Researcher: The target is an HMA domain-containing protein: MANITLTVKGMSCMGCVKSVKGVLEAIKGVSKVDVDLASGKTIIEYDAPIDVSVFEKAIDEAGFEVEQ

The starting antibody Fv, numbered sequentially along each chain, is: VH: QVQLVESGGGVVRPGRSLRLSCAASGFTISKSNMNWVRQAPGKGLEWVAYIYRKDGEKYYRDSVKGRFTISRDDSKNTLYLQMNSLRTEDTAVYYCARRRQAGDEVLGAPGGFDVWGLGTTVTVSS VL: DIVMTQSPLSLSVTPGEPASISCRSSQSPPGKDFGRLLDWYLQKPGHSPQLLIYLVDVRFSGVPDRFSGSGSGTEYTLKISRVEAEDVGVYYCMQRWNFPRTFGQGTKLEIK

Predicted complex (target, then binder):
């Protein structure tokens, strides 16, 4: 069980939060995603070896960007 | 003003090649996810190709995979579609389209294809 | 490939009356809320397509509030509360949760 926290830029509404959560939850091995709209803080729990670039690409597909 | 302008269309015989260009102005093309979408005469929209902004990963619809190549030249702020082994079913108006990311200081909504070019016509006939 | 099926394919609407266009996907999106990568586009006669709605229900900048979107899973709807002459054209849904990206076949809206 691994855990990563990313900051997602550009979310301005609850629909944005749902979209980010949805694209991350669709990744095999992801068990839980918590997204805070105000801060952009996104906590991902997963149980498979997953490279950070996989999360970044999924977030980009939803229309958002991970703060580096 | 944000703008996309396609060029390079024309009439060619099957089996020939064309290269389409899409010149971007008012934004940096390398910071956007770029797409080609086509529309056959009297038909609906069909997604063709996509290039991911960060690592340049490319995606294609199956019917063009191996024949078409999407690319960009960041120094010219231009997107390209190299179309080889053209077929009559490739006849269409070709649009380039931007998908902008939120998280820049640019106002406006994320997601979707928010800027489209005017299109360039490709006709493949014998 | 995910097939997006629009209904109806053609609409004739009296100005001022409502219109509704549905879009159904051939596969359920993965995960609980994954299907939110669904957009609506309008192509007016003689023009390039333009974005109307993205993320199922978010209006793009400059789009009048008479346009609204809804849906989840495999079922999505675009509504126009009071159709105006400028709304004439072909409406497309598009899914972008999967590659290849796919559009619906289009719904032509005309004024009666």
């Amino acid at each position: 069980m691994a855990n990563i926290t990313l900051t997602v830029k550009g979310m301005s509404c609850m629909g944005c939060v749902k979209s980010v959560k949805g694209v991350l939850e669709a990744i095999k091995g992801v068990s839980k995603v918590d997204v805070d709209l105000a801060s952009g803080k996104t906590i991902i729990e997963y149980d498979a070896p997953i490279d950070v670039s996989v999360f970044e690409k999924a977030i980009d597909e939803a229309g958002f960007e991970v703060e580096q | 003003q944000v703008q996309l302008v396609e060029s390079g269309g024309g009439v060619v015989r099957p089996g020939r090649s064309l290269r389409l260009s899409c010149a971007a102005s008012g934004f940096t093309i390398s910071k956007s996810n770029m797409n080609w979408v086509r529309q056959a005469p009297g038909k609906g929209l069909e997604w063709v190709a996509y290039i991911y902004r960060k690592d340049g990963e490319k995606y294609y619809r199956d019917s063009v995979k191996g024949r078409f190549t999407i690319s960009r030249d960041d120094s010219k702020n231009t997107l390209y579609l190299q179309m080889n082994s053209l077929r009559t079913e490739d006849t269409a108006v070709y649009y380039c389209a931007r998908r902008r990311q939120a998280g820049d200081e640019v106002l406006g909504a994320p997601g979707g294809f928010d800027v489209w070019g005017l299109g360039t016509t490709v006709t493949v006939s014998s | 490939d995910i097939v997006m099926t629009q209904s109806p394919l053609s609409l004739s609407v009296t100005p001022g009356e409502p219109a509704s266009i549905s879009c159904r996907s051939s596969q359920s999106p993965p995960g609980k809320d994954f299907g939110r990568l669904l957009d609506w586009y309008l192509q007016k006669p003689g023009h390039s397509p333009q974005l109307l709605i993205y993320l199922v229900d978010v209006r793009f900048s400059g789009v009048p509030d008479r346009f609204s979107g809804s849906g989840s899973g495999t079922e999505y709807t675009l509504k126009i509360s009071r159709v105006e002459a400028e709304d004439v054209g072909v409406y497309y849904c598009m899914q972008r949760w999967n590659f290849p990206r796919t559009f619906g076949q289009g719904t032509k809206l005309e004024i009666k």

Modeller: All structures and binding effects here are computed, not measured.

Researcher: What does light-chain Arg36His do?

Modeller: The arginine rests against target Lys18 and Ser19. The swap is predicted to be neutral, so the start remains the working design, which changes only when a variant scores above it. Histidine just grazes those residues, suggesting that this packing contributes little.

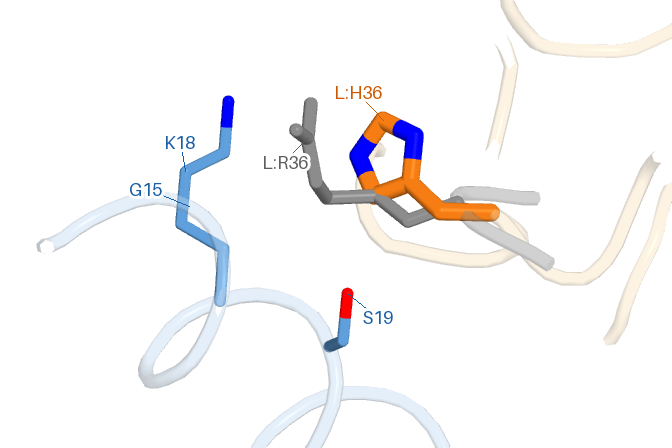
Light-chain Arg36His near target Gly15, Lys18 and Ser19, with the old side chain gray, the new one orange and target residues blue. Each close-up shows one of several predicted models, with close polar atoms joined by dashes; the description keeps to bonds found in a majority of the models.

Researcher: And heavy-chain Asn33Asp + Pro110Arg + light-chain Leu37Phe?

Modeller: Asparagine hydrogen-bonds to target Asp60, proline lies against target Gly63 and Phe64, and leucine meets target Val23 and Ala62. The variant scores below the start and has no reliable pose. Charge repulsion or crowding could be responsible.

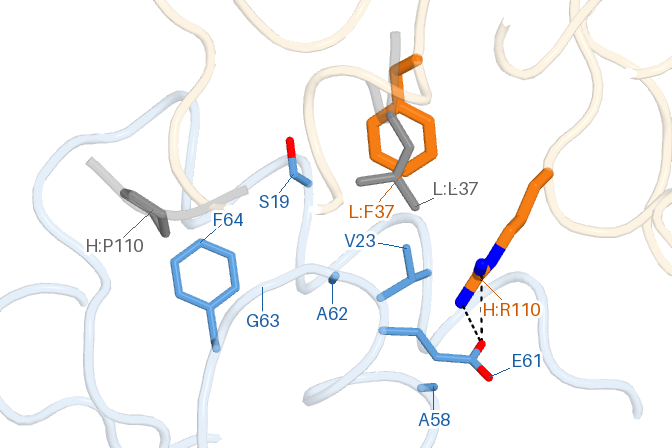
Light-chain Leu37Phe and heavy-chain Pro110Arg near target Val23, Ala62, Gly63 and Phe64.

Researcher: What about heavy-chain Asn33Ser + light-chain Gly31Ser + Phe34Ala?

Modeller: Asparagine bonds to target Asp60, glycine has no stable partner, and phenylalanine covers target Gly22 and Ala26. This variant is predicted to bind much more tightly and becomes the working design.

Light-chain Ser31 hydrogen-bonds to the target's Gly22 backbone and touches its Glu25 and Ala26, while light-chain Ala34 still meets that glycine. Heavy-chain Ser33 releases target Asp60, which gains a salt bridge to heavy-chain Lys54. Small side chains may let the light-chain loop settle against the helix, whose backbone is exposed at glycine, but no single swap can take credit.

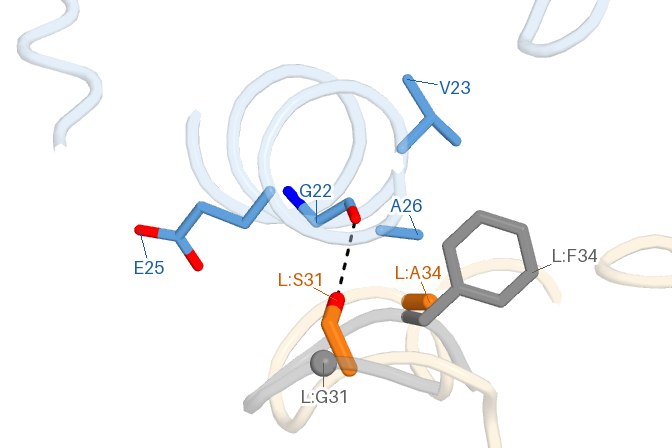
Light-chain Gly31Ser + Phe34Ala beside target Gly22, Glu25 and Ala26.

Researcher: How does heavy-chain Arg100Leu + Gly111Tyr + light-chain Arg36Leu fare?

Modeller: Both heavy-chain residues skim target Gly63, the glycine also grazing target Ala62, while the light-chain arginine meets target Lys18 and Ser19. The modelled interface deteriorates sharply. Light-chain Leu36 retains target Lys18, the tyrosine finds no lasting partner, and light-chain Ser31 loses its backbone bond. The tyrosine's bulk may displace the loops.

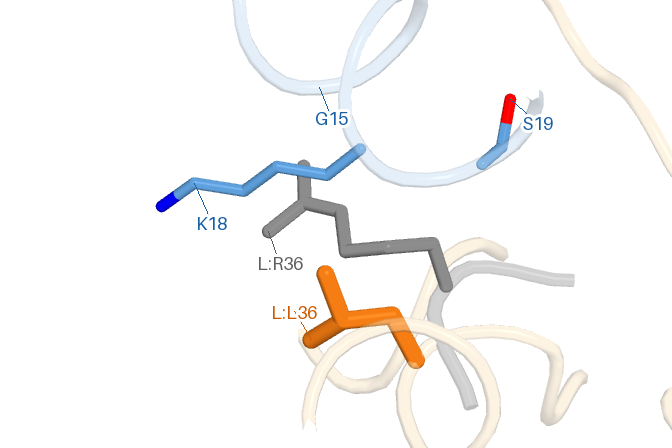
Light-chain Arg36Leu beside target Gly15, Lys18 and Ser19.

Researcher: And heavy-chain Tyr59Ser + Arg99Asp + Gly103Asp?

Modeller: Tyrosine hydrogen-bonds to target Lys57, and glycine brushes target Gly10. Arginine holds target Asp60 and Glu61 through salt bridges and backbone hydrogen bonds. The variant scores far below the working design, without a dependable pose. An acid facing that acidic pair plausibly repels it, though the other swaps may contribute.

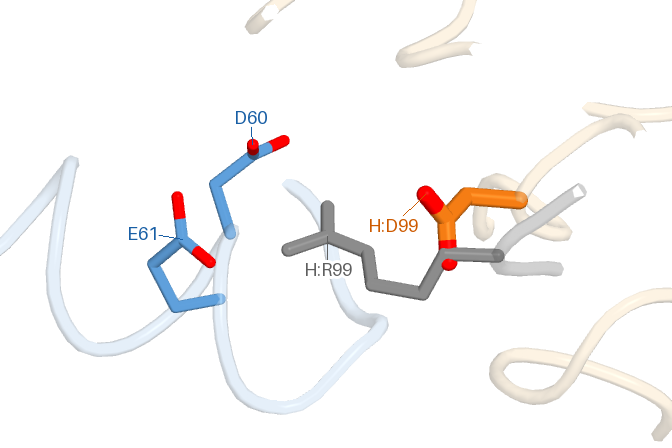
Heavy-chain Arg99Asp facing target Asp60 and Glu61.

Researcher: What about light-chain Arg96Gln alone?

Modeller: Arginine hydrogen-bonds to the backbone of target Ala62. The swap is predicted to be strongly deleterious. No trustworthy pose emerges, but glutamine may lack the necessary reach or charge.

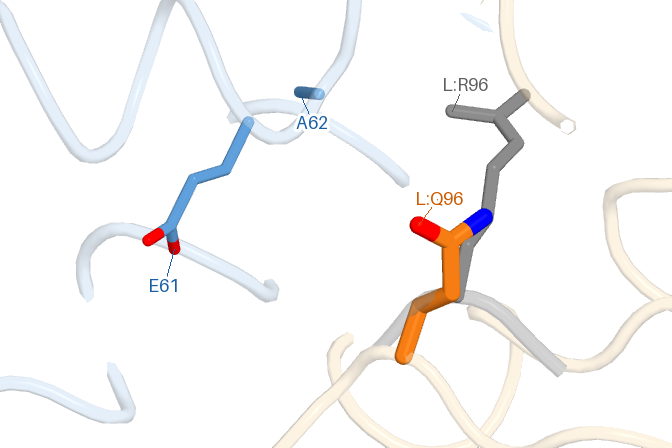
Light-chain Arg96Gln near target Glu61 and Ala62.

Researcher: And light-chain Leu37Val?

Modeller: Leucine nestles against target Ser19, Val23 and Ala62. The variant is predicted to bind more weakly. Valine hardly reaches the latter two, so it is probably too short to fill this largely nonpolar spot between the helices.

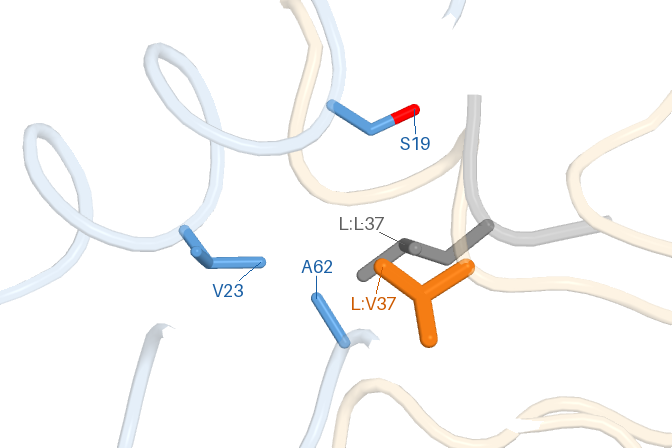
Light-chain Leu37Val beside target Ser19, Val23 and Ala62.

Researcher: What happens with heavy-chain Asp104Arg?

Modeller: This aspartate has no persistent target contact in the working design. The modelled interface deteriorates greatly. Arginine finds no partner either, while light-chain Ser31 trades its bond to target Gly22 for one to target Glu25, hinting at an indirect shift.

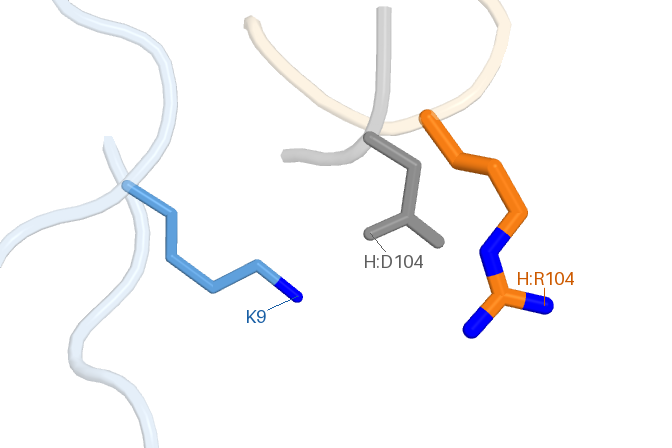
Heavy-chain Asp104Arg near target Lys9.

Researcher: And heavy-chain Asp104Tyr?

Modeller: Replacing the same unpartnered aspartate, this variant scores far below the working design. Tyrosine also stays off the target, and light-chain Ser31 again loses its backbone bond. Local contacts explain neither result; perhaps aspartate supports the loop's shape.

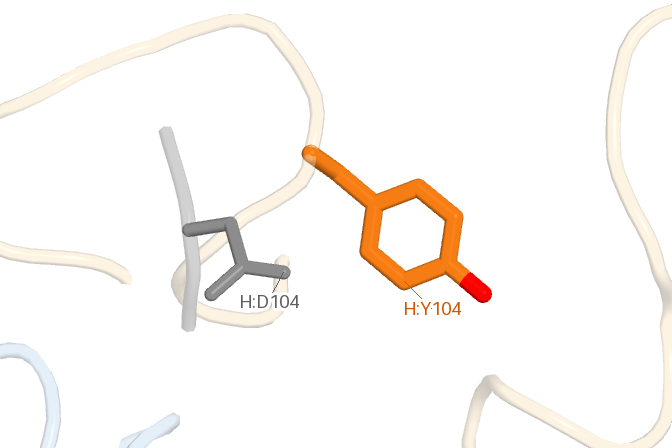
Heavy-chain Asp104Tyr, with the old binder laid onto the new pose.

Researcher: How about heavy-chain Arg99Asn + Gly103Trp + light-chain Pro30Leu?

Modeller: Arginine pairs with target Asp60 and Glu61, glycine skims target Gly10, and proline rests on target Ala26. The variant is predicted to bind much more weakly, and its placement is uncertain. Lost salt bridges are a plausible cause, although replacing glycine and proline could also reshape the loops.

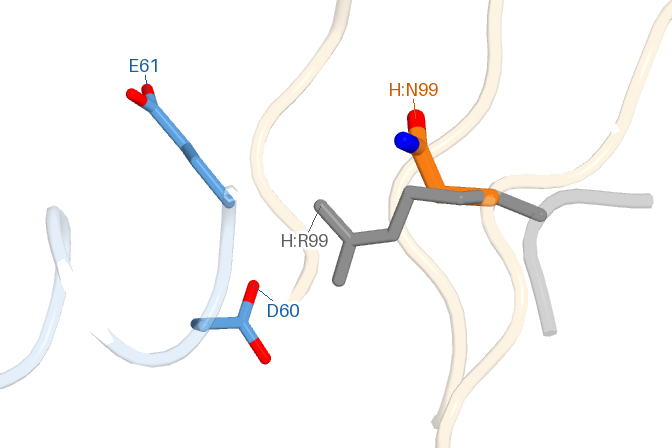
Heavy-chain Arg99Asn facing target Asp60 and Glu61.

Researcher: What does light-chain Asp33Gln do?

Modeller: Aspartate lies against target Lys18, close to the similarly charged target Glu25. The swap is predicted to be highly deleterious, leaving no credible pose. Attraction to the lysine may matter more than repulsion from the glutamate.

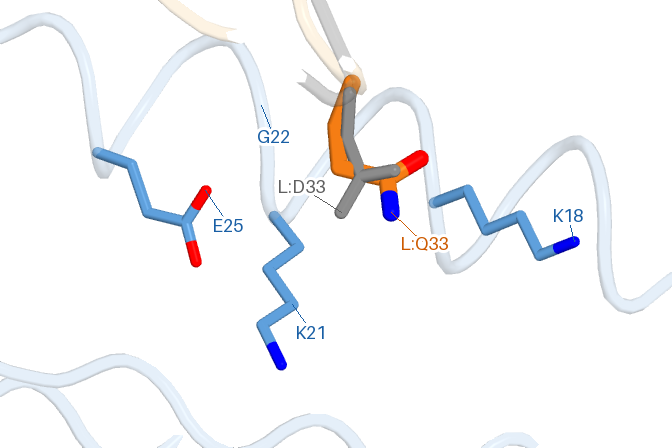
Light-chain Asp33Gln near target Lys18, Lys21 and Glu25.

Researcher: And heavy-chain Asp104Ser + Gly111Lys + light-chain Leu37Met?

Modeller: Aspartate lacks a stable partner, glycine grazes target Ala62 and Gly63, and leucine meets target Ser19, Val23 and Ala62. This scores far below the working design. Without a reliable pose the cause is unclear, though lysine may not fit in glycine's space.

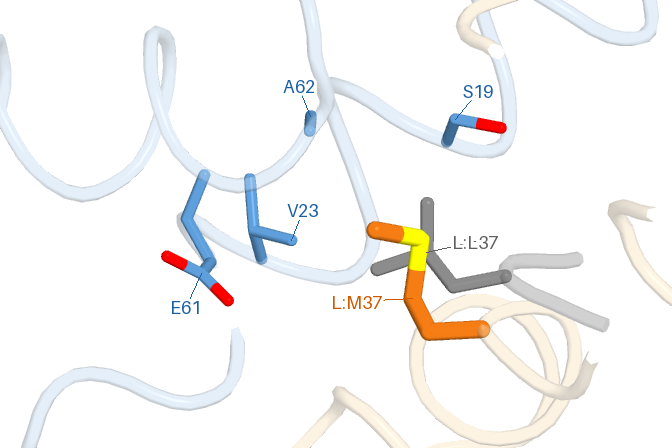
Light-chain Leu37Met beside target Ser19, Val23 and Ala62.

Researcher: What about heavy-chain Tyr52Glu + Pro110Tyr + light-chain Arg96Lys?

Modeller: The original tyrosine lies against target Lys57 and Asp60, proline covers target Gly63 and Phe64, and arginine bonds to target Ala62. The combination is predicted to bind far more weakly, with no settled pose. An acid near target Asp60, a bulkier ring or lysine's shorter reach could each contribute.

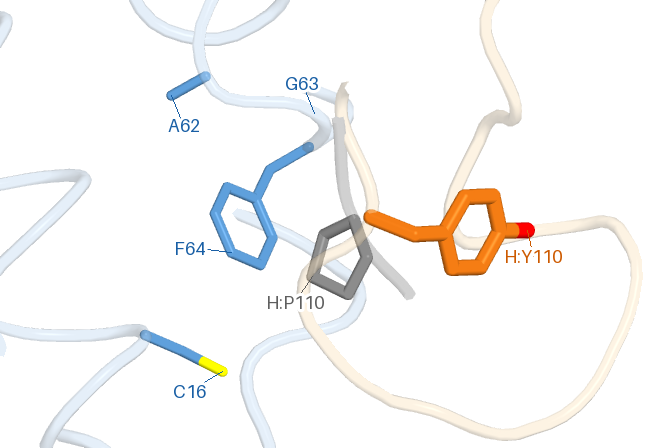
Heavy-chain Pro110Tyr near target Cys16, Gly63 and Phe64.

Researcher: And light-chain Val58Ile?

Modeller: Valine only just reaches target Cys13. The modelled interface improves, and the swap joins the working design. Isoleucine now sits against the cysteine, its extra carbon probably closing a small gap beside that fairly nonpolar side chain.

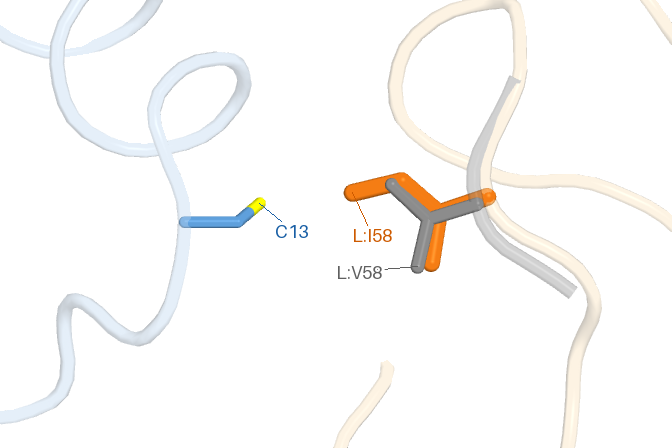
Light-chain Val58Ile beside target Cys13.

Researcher: How does light-chain Arg96Leu fare?

Modeller: Arginine donates a hydrogen bond to the target's Ala62 backbone. The variant scores far below the new working design. Leucine makes no lasting contact, and heavy-chain Lys54 and Arg99 lose bonds to target Asp60. As with glutamine, removing a long, positive side chain may unsettle the interface around the acidic patch.

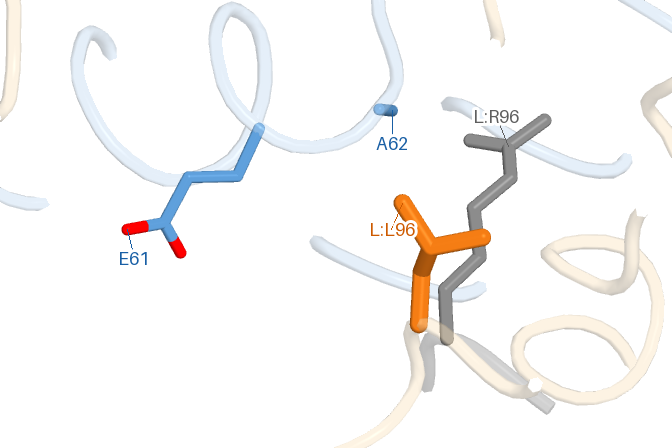
Light-chain Arg96Leu near target Glu61 and Ala62.

Researcher: What about heavy-chain Arg53Asn?

Modeller: Arginine forms salt bridges with target Asp60 and Glu65. The swap is predicted to be deleterious. Asparagine merely brushes the aspartate, presumably lacking the length and charge to hold both acids.

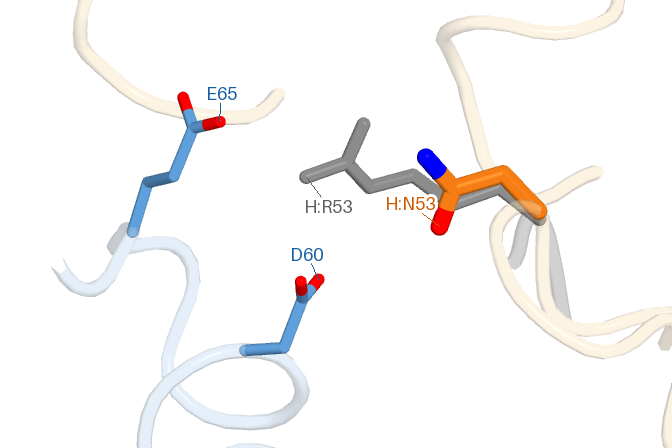
Heavy-chain Arg53Asn facing target Asp60 and Glu65.

Researcher: And light-chain Arg101Pro?

Modeller: Here arginine makes only glancing contact with target Glu61. The modelled interface deteriorates severely. Proline has no stable partner, and light-chain Ile58 leaves target Cys13. So slight a starting contact hardly explains this; proline may distort the loop's backbone.

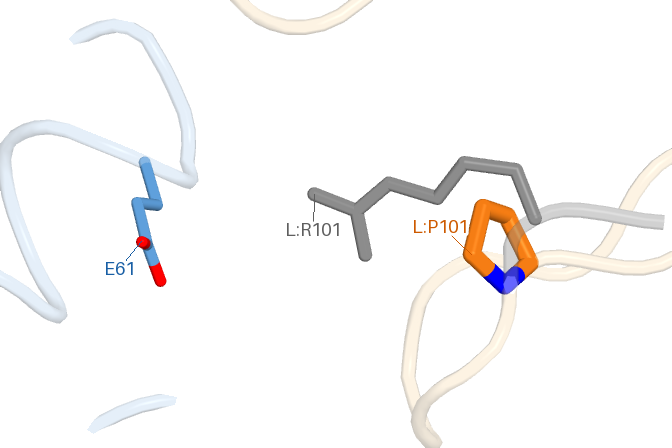
Light-chain Arg101Pro near target Glu61.

Researcher: What does heavy-chain Arg100Gly do?

Modeller: Arginine skims target Gly63. The swap is predicted to be beneficial and is kept. Glycine touches just as lightly, and heavy-chain Tyr59 regains its bond to target Lys57, while heavy-chain Arg99 and light-chain Arg96 lose backbone bonds to target Glu61 and Ala62, respectively. These contacts do not clearly explain the gain; added flexibility may help the loop settle.

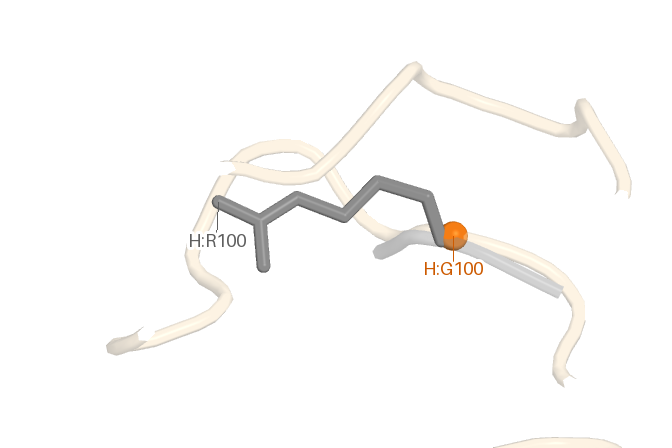
Heavy-chain Arg100Gly, with no target residue close enough to draw.

Researcher: Which design is best overall?

Modeller: The one carrying heavy-chain Asn33Ser + Arg100Gly + light-chain Gly31Ser + Phe34Ala + Val58Ile, which is predicted to bind much more tightly than the start: VH: QVQLVESGGGVVRPGRSLRLSCAASGFTISKSSMNWVRQAPGKGLEWVAYIYRKDGEKYYRDSVKGRFTISRDDSKNTLYLQMNSLRTEDTAVYYCARRGQAGDEVLGAPGGFDVWGLGTTVTVSS VL: DIVMTQSPLSLSVTPGEPASISCRSSQSPPSKDAGRLLDWYLQKPGHSPQLLIYLVDIRFSGVPDRFSGSGSGTEYTLKISRVEAEDVGVYYCMQRWNFPRTFGQGTKLEIK

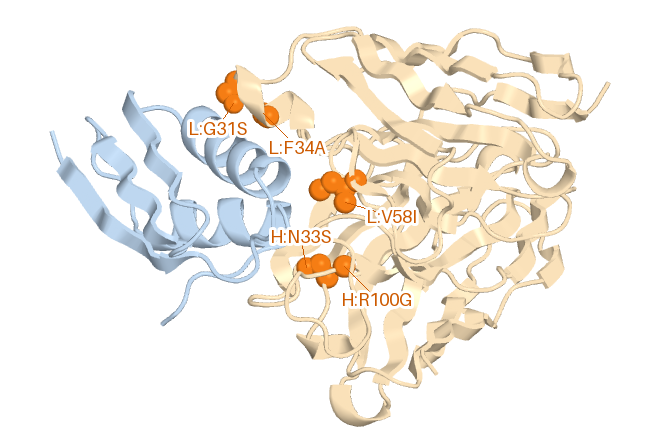
The whole final complex, with the target pale blue, the binder pale orange and side chains differing from the start as orange spheres.

Researcher: What does this target want from a binder?

Modeller: The predictions favor long, positive side chains around target Asp60, Glu61 and Glu65, supplied by heavy-chain Arg53, Lys54 and Arg99 and light-chain Arg101. Heavy-chain tyrosines 50, 52 and 59 add packing and hydrogen bonds, and heavy-chain Glu57 pairs with target Lys57. The target's Gly63 and Phe64 take backbone bonds from heavy-chain Gln101 and compact packing from heavy-chain Ala102 and Pro110.

On the light chain, they favor small Ser31 and Ala34 by target Gly22, seen only together with heavy-chain Ser33. They also favor nonpolar side chains with enough reach: light-chain Leu37 for target Val23 and Ala62, and light-chain Ile58 for target Cys13.

They disfavor removing positive charge near the acidic patch, shortening light-chain Leu37, or putting proline at light-chain position 101. They also argue for keeping light-chain Asp33 and Arg96 and heavy-chain Asp104, even where the contacts make those residues look dispensable.